Researcher: The target is an anti-sigma factor antagonist from Desulfovibrionaceae.

Target sequence: MEISFNQIDEVTVVKINSQELNHVVSHDFQRQIAPLFDEKKFNIALDMSSVDFMDSMGIGTLITLRNKLMKEKGCIAMFNITDRVKKIIDIAALHKIFELYGTEEDAVEGLKQQMLA

Starting minibinder: STPKEELDRLAALIFERVEEIEEKDPAKFLRMMREFQNVLEAIEEGKSDEELRRLLGKLARAIN

The two are predicted to dock like this:
Amino acid sequence: MEISFNQIDEVTVVKINSQELNHVVSHDFQRQIAPLFDEKKFNIALDMSSVDFMDSMGIGTLITLRNKLMKEKGCIAMFNITDRVKKIIDIAALHKIFELYGTEEDAVEGLKQQMLA
Amino acid sequence: STPKEELDRLAALIFERVEEIEEKDPAKFLRMMREFQNVLEAIEEGKSDEELRRLLGKLARAIN
Repeated sequence: MEISFNQIDEVTVVKINSQELNHVVSHDFQRQIAPLFDEKKFNIALDMSSVDFMDSMGIGTLITLRNKLMKEKGCIAMFNITDRVKKIIDIAALHKIFELYGTEEDAVEGLKQQMLA
Repeated sequence: STPKEELDRLAALIFERVEEIEEKDPAKFLRMMREFQNVLEAIEEGKSDEELRRLLGKLARAIN
């Protein structure tokens, strides 16, 4: 799958260019994200605008990423969440452990505020 | 407790332990994540509280 990266100040914006985040693509996602850790880019805003479905393996992949970032004192947020993915997030209670925003600008600003805490 | 409250509790346990379980016990990881998916699908499909409680019981056992 294709993943796009854009750096805005201390925040790395990561766009997932896949309609599904599931077991088929989870390993490739992990592989493409790994270089960010080598580069010490631990503040990630996920652009979910293309993602229309997530299964439990996709959820697990995001949780693992979050946990690894927290170990490095980093943080993660999601934005541009589609209606179907929002339903899955609500069902799985992911809103309790991920910061959710409507726009890229809000996510970037929100992560900057978490970094200063 | 309601099925939603029980799912919230079990999901928190999964989220806390998923990375360790995947590393140390891949078979348990796959079983746990399959049962998690079954619950998520049942809720999305509007299954009854009785069926949800049954699936949540299976998920709880897969986490333990």

Modeller: Every structure and change in binding described here is a prediction, not a measurement.

Researcher: The first substitution in the binder is Asp8→Glu, in helix 1, where the aspartate forms a salt bridge with target Lys96. What happens?

Modeller: Predicted binding is greatly improved, and this design becomes the incumbent. Glu8 keeps the salt bridge and also touches target Ala93. Its extra methylene probably lets it reach the lysine more comfortably.

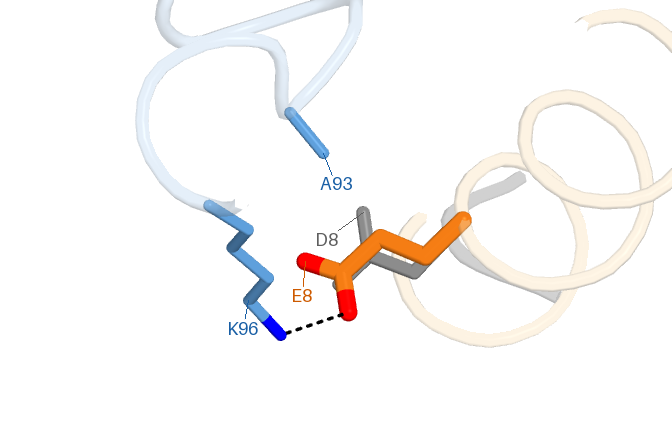
Asp8→Glu beside target Ala93 and Lys96, with the old side chain gray, the new one orange and target residues blue. Here and below, any dashes link polar atoms that lie close in one sampled model; the text goes by what most predictions agree on, which may be fewer bonds.

Researcher: What about Phe15→Trp + Glu19→Lys, both in helix 1?

Modeller: Phe15 sits among target Ile59, Ile63, Leu94 and Ile97, while Glu19 rests on target Thr64. The pair comes out far behind in the prediction. Trp15 keeps those hydrophobic neighbours, and Lys19 lies near target Lys71. Crowding or charge repulsion could be responsible.

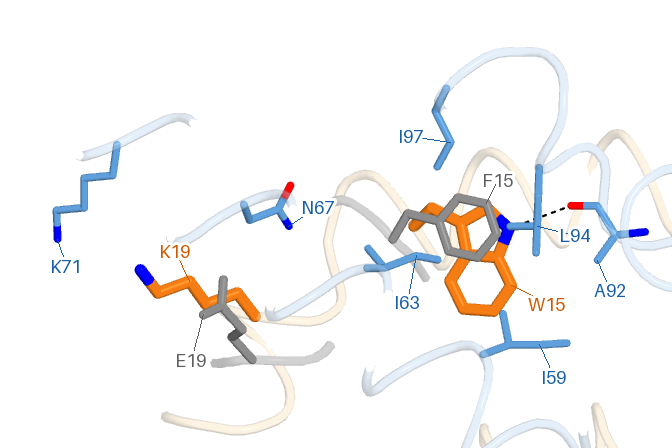
Phe15→Trp + Glu19→Lys with target Ile59, Ile63, Lys71, Leu94 and Ile97.

Researcher: In helix 2, Phe36 lies against target Ser56 and Ile59. How does Phe36→Thr fare?

Modeller: It is expected to be a much weaker binder. The binder shifts, and Thr36 meets target Ile91 instead. A small polar side chain probably cannot fill the ring's space.

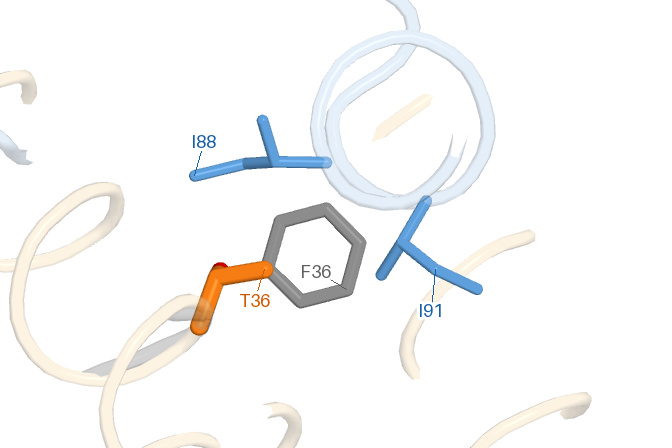
Phe36→Thr near target Ile88 and Ile91, with the old binder laid onto the new pose.

Researcher: And Leu40→Gln, further along helix 2, where leucine touches target Ser56 and Ala92?

Modeller: Predicted binding is sharply reduced, and the binder cannot be placed reliably. Burying an amide in a hydrophobic contact may be too costly.

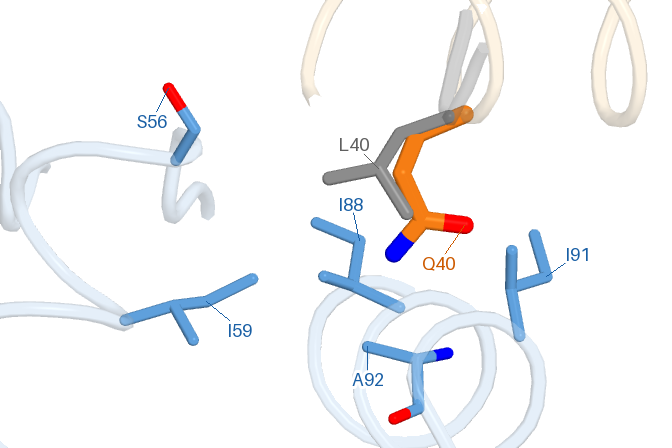
Leu40→Gln laid onto the earlier pose, near target Ser56, Ile91 and Ala92.

Researcher: What does Glu19→Leu do at the contact with target Thr64?

Modeller: The design falls far behind the incumbent in the prediction. Leu19 contacts target Arg66, Asn67 and Ile97, while binder Phe15, Phe29 and Leu40 lose some packing. The leucine may draw the binder into a poorer overall fit.

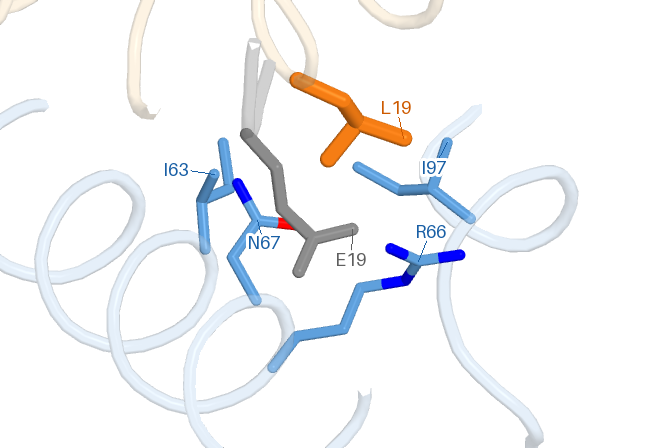
Glu19→Leu near target Arg66, Asn67 and Ile97, with the old binder laid onto the new pose.

Researcher: Next is Gln37→Val + Glu44→Asp, in helix 2.

Modeller: Gln37 touches target Asp55 and hydrogen bonds to the backbone of target Ser56; Glu44 forms a salt bridge with target Arg84. Much weaker binding is expected, with no dependable pose. Valine's side chain cannot hydrogen bond and aspartate has less reach, so either could matter.

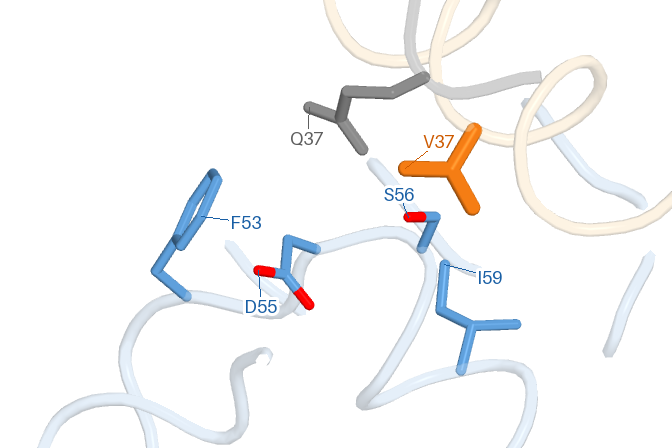
Gln37→Val beside target Phe53, Asp55, Ser56 and Ile59.

Researcher: How about Phe36→Tyr, adding a hydroxyl to the ring against target Ser56 and Ile59?

Modeller: Predicted binding is essentially unchanged, so the incumbent stays. Tyr36 keeps the serine contact but loses the isoleucine. The ring presumably still fills enough space.

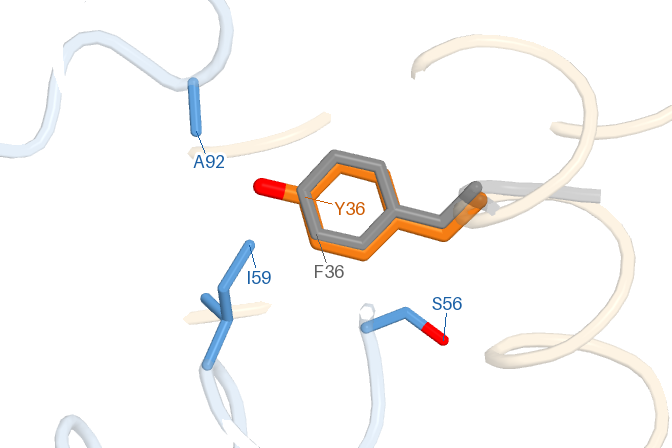
Phe36→Tyr with target Ser56, Ile59 and Ala92.

Researcher: And Phe36→Asn, at those same contacts?

Modeller: That comes out far behind in the prediction, with its placement uncertain. Like threonine, asparagine is probably too small and polar to replace the ring.

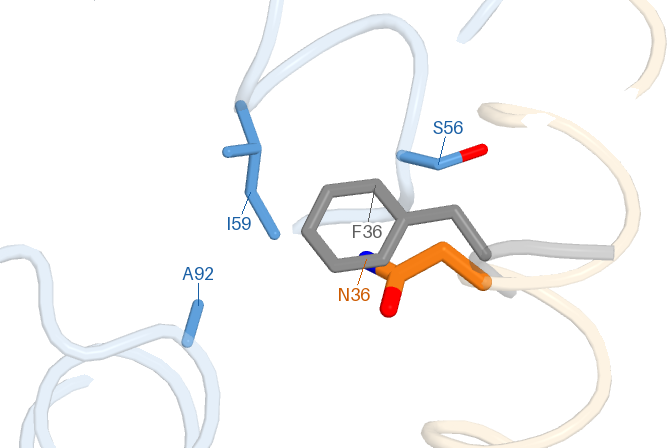
Phe36→Asn with target Ser56, Ile59 and Ala92.

Researcher: Glu19→Gln removes the charge beside target Thr64. What follows?

Modeller: The prediction is about level, and the incumbent stays. Gln19 still rests on that threonine, suggesting the negative charge is dispensable.

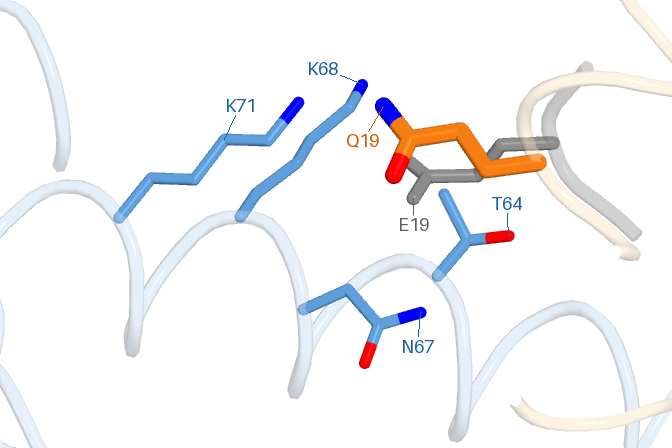
Glu19→Gln among target Thr64, Asn67, Lys68 and Lys71.

Researcher: What if that same side chain is shortened, with Glu19→Ser?

Modeller: Expected binding is about the same, so Glu19 remains. Ser19 hydrogen bonds to target Thr64, which may make up for the lost packing.

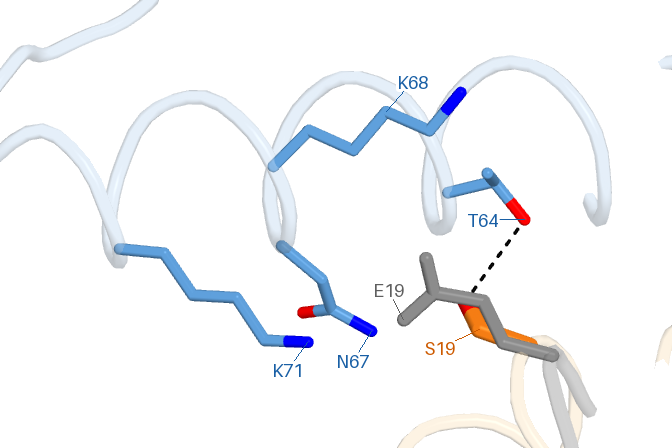
Glu19→Ser among target Thr64, Asn67, Lys68 and Lys71.

Researcher: How does Glu19→Asn + Met33→Ser compare?

Modeller: Glu19 touches target Thr64, and Met33, in helix 2, lies across target Ser56 and Met57. Predicted binding is greatly reduced, and no clear pose emerges. Since position 19 accepts glutamine and serine, losing the methionine is the likelier cause, though it is not isolated.

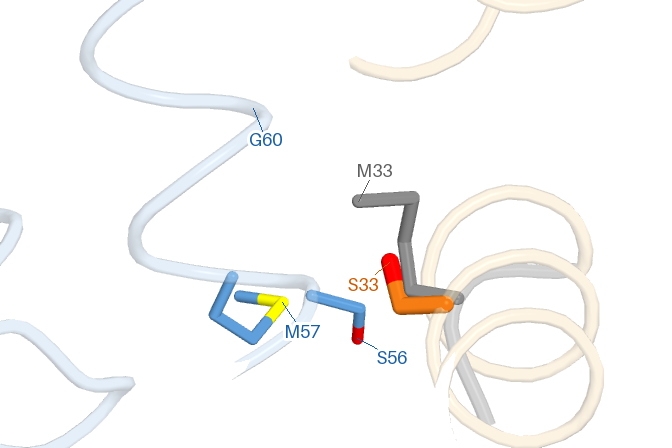
Met33→Ser laid onto the earlier pose, near target Ser56, Met57 and Gly60.

Researcher: Take Glu8→Lys + Leu40→His. Glu8 contacts target Ala93 and Lys96, and Leu40 meets target Ser56 and Ala92.

Modeller: This is expected to be a far weaker binder, without a trustworthy pose. Lys8 could repel target Lys96, and histidine may be too polar for the leucine's site. Their effects cannot be separated.

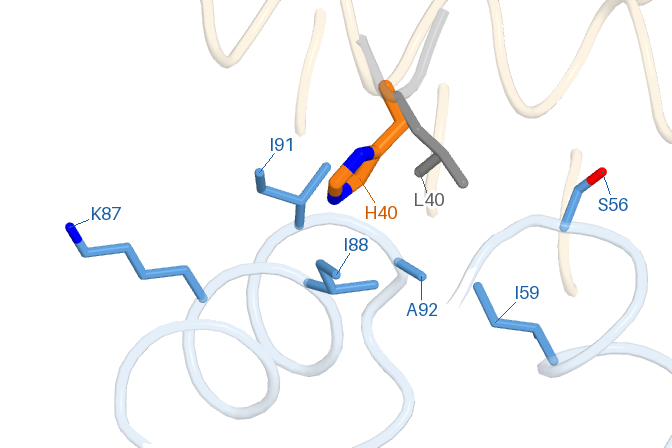
Leu40→His laid onto the earlier pose, near target Ser56, Ile91 and Ala92.

Researcher: What about Gln37→Phe, where glutamine meets target Asp55 and the backbone of target Ser56?

Modeller: It lands far behind in the prediction, and its position on the target is unresolved. The ring cannot supply the hydrogen bond and may be too bulky here.

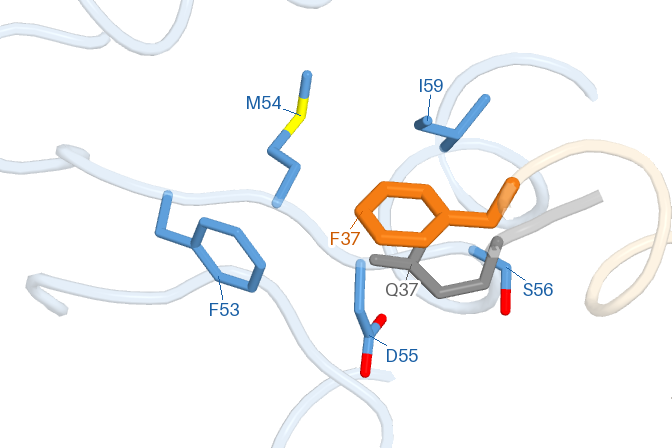
Gln37→Phe beside target Phe53, Met54, Asp55 and Ser56.

Researcher: Phe36→Thr + Gln37→Lys changes neighbours that together cover target Asp55, Ser56 and Ile59. The result?

Modeller: Predicted binding is heavily reduced, with no reliable contacts to inspect. Thr36 alone already causes a large predicted loss, so this says little about Lys37.

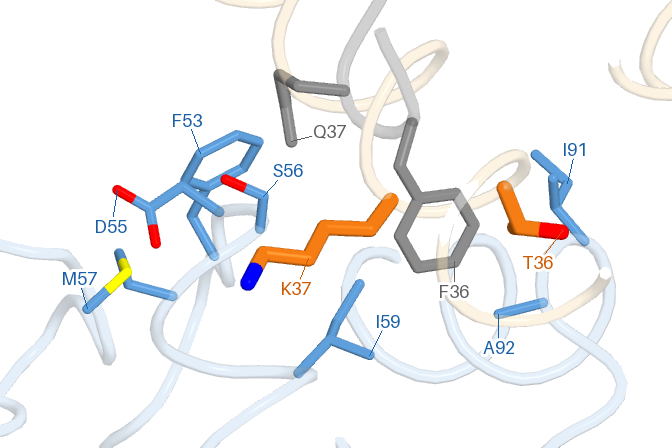
Phe36→Thr + Gln37→Lys with target Asp55, Ser56, Ile59 and Ile91.

Researcher: And Phe15→His + Ile43→Leu?

Modeller: Phe15 occupies the hydrophobic patch around target Ile63 and Leu94, while Ile43, in helix 2, touches target Ile91. The design is expected to bind much more weakly and has no convincing placement. Polar histidine probably suits that patch poorly, but Leu43 may contribute.

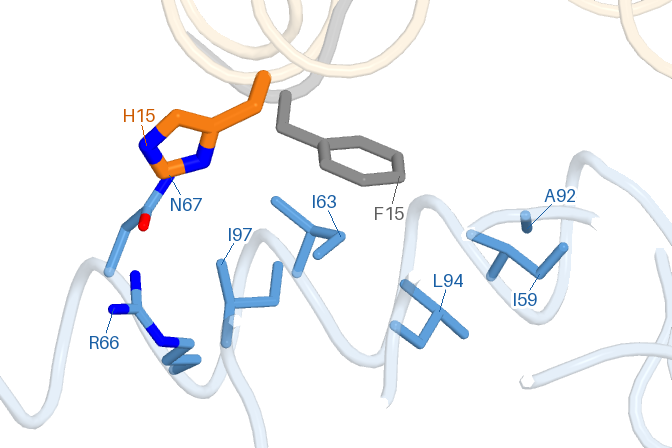
Phe15→His laid onto the earlier pose, among target Ile59, Ile63, Leu94 and Ile97.

Researcher: Consider Glu19→Asp + Lys24→Arg. Glu19 rests on target Thr64, and Lys24, also in helix 1, makes no lasting target contact.

Modeller: Predicted binding is roughly unchanged, and neither substitution is kept. Asp19 hydrogen bonds to target Thr64 and Asn67, while Arg24 finds no steady partner. The new bonds may simply replace bonds to water.

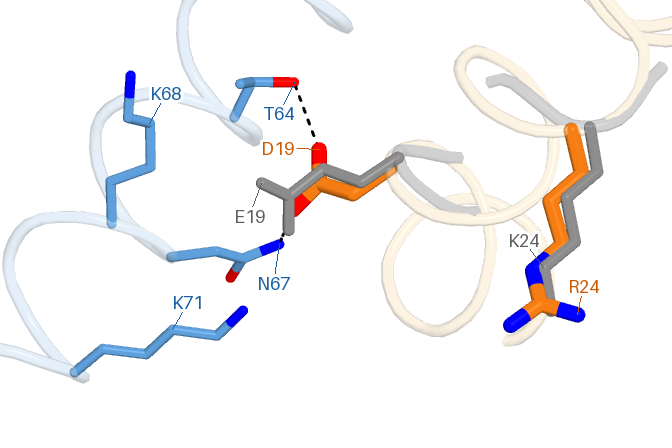
Glu19→Asp + Lys24→Arg with target Thr64, Asn67, Lys68 and Lys71.

Researcher: What about Phe36→Trp + Ile43→Phe? The old residues touch target Ser56 and Ile59, and target Ile91, respectively.

Modeller: The pair comes out ahead in the prediction and joins Glu8 in the incumbent. Both positions keep their partners. Elsewhere, binder Lys4 gains a salt bridge and hydrogen bond with target Asp90, and some packing rearranges. Larger rings may fill the interface better, but neither can take the credit alone.

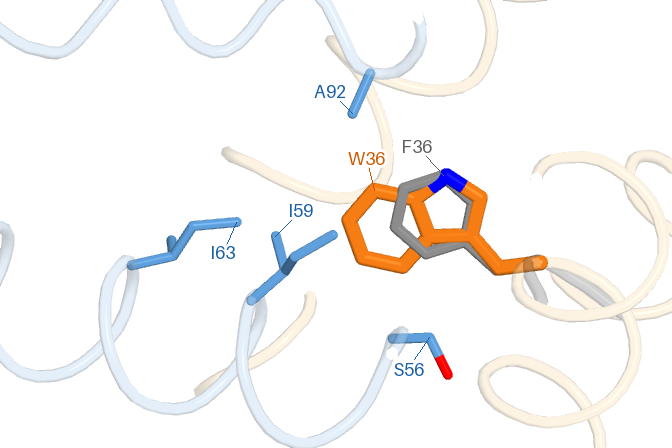
Phe36→Trp with target Ser56, Ile59, Ile63 and Ala92.

Researcher: In helix 1, Leu7 leans on target Ile91. How does Leu7→Tyr fare?

Modeller: Predicted binding is improved, and Tyr7 is carried forward. It touches target Ala92 and hydrogen bonds to that residue's backbone. Binder Lys4 loses its salt bridge but gains a bond to the backbone of target Ile91. Tyrosine probably helps by combining packing with a polar anchor.

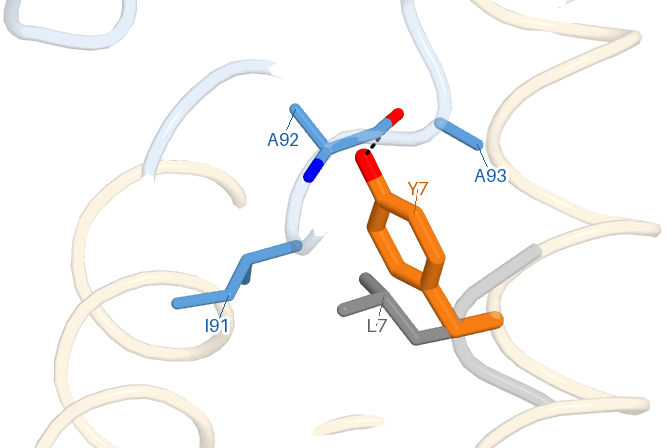
Leu7→Tyr beside target Ile91, Ala92 and Ala93.

Researcher: And Met33→Tyr + Leu40→Val? Met33 covers target Ser56 and Met57, and Leu40 touches target Ala92.

Modeller: A much weaker binder is expected, so the incumbent stays. Tyr33 keeps the methionine's contacts and adds target Gly60, while Val40 loses the alanine and only grazes target Ile91. Valine may be too short, although crowding by tyrosine is also possible.

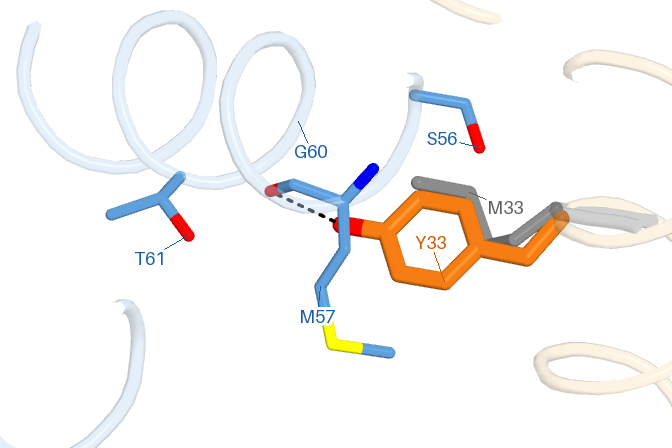
Met33→Tyr with target Ser56, Met57, Gly60 and Thr61.

Researcher: Which design is best overall?

Modeller: The one carrying Leu7→Tyr + Asp8→Glu + Phe36→Trp + Ile43→Phe. It comes out far ahead of the start in the prediction, with a confidently modelled interface.

Final sequence: STPKEEYERLAALIFERVEEIEEKDPAKFLRMMREWQNVLEAFEEGKSDEELRRLLGKLARAIN

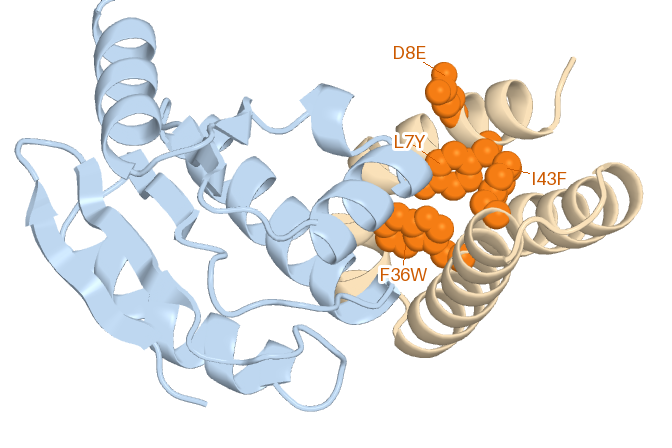
The final complex, with the target pale blue, the binder pale orange and side chains that differ from the start as orange spheres.

Researcher: What does this target want from a binder?

Modeller: On helix 1, the predictions favor tyrosine at 7, reaching the backbone of target Ala92, and glutamate at 8, paired with target Lys96. Phe15 covers the hydrophobic patch of target Ile63, Leu94 and Ile97. Position 19 accepts glutamate, glutamine, serine and apparently aspartate, but leucine is disfavored.

On helix 2, they favor a large aromatic at 36 against target Ser56 and Ile59, glutamine at 37 for its bond to the target backbone, and leucine at 40 against target Ala92. Phe43 is supported only alongside Trp36, and in the final model it is binder Glu44 that lies against target Ile91.

The predictions argue against small polar residues at 36, phenylalanine at 37 and polar residues at 40. They also suggest keeping Phe15 and Met33, and avoiding lysine at 8 or 19 near the target's own lysines, though that advice rests on paired substitutions.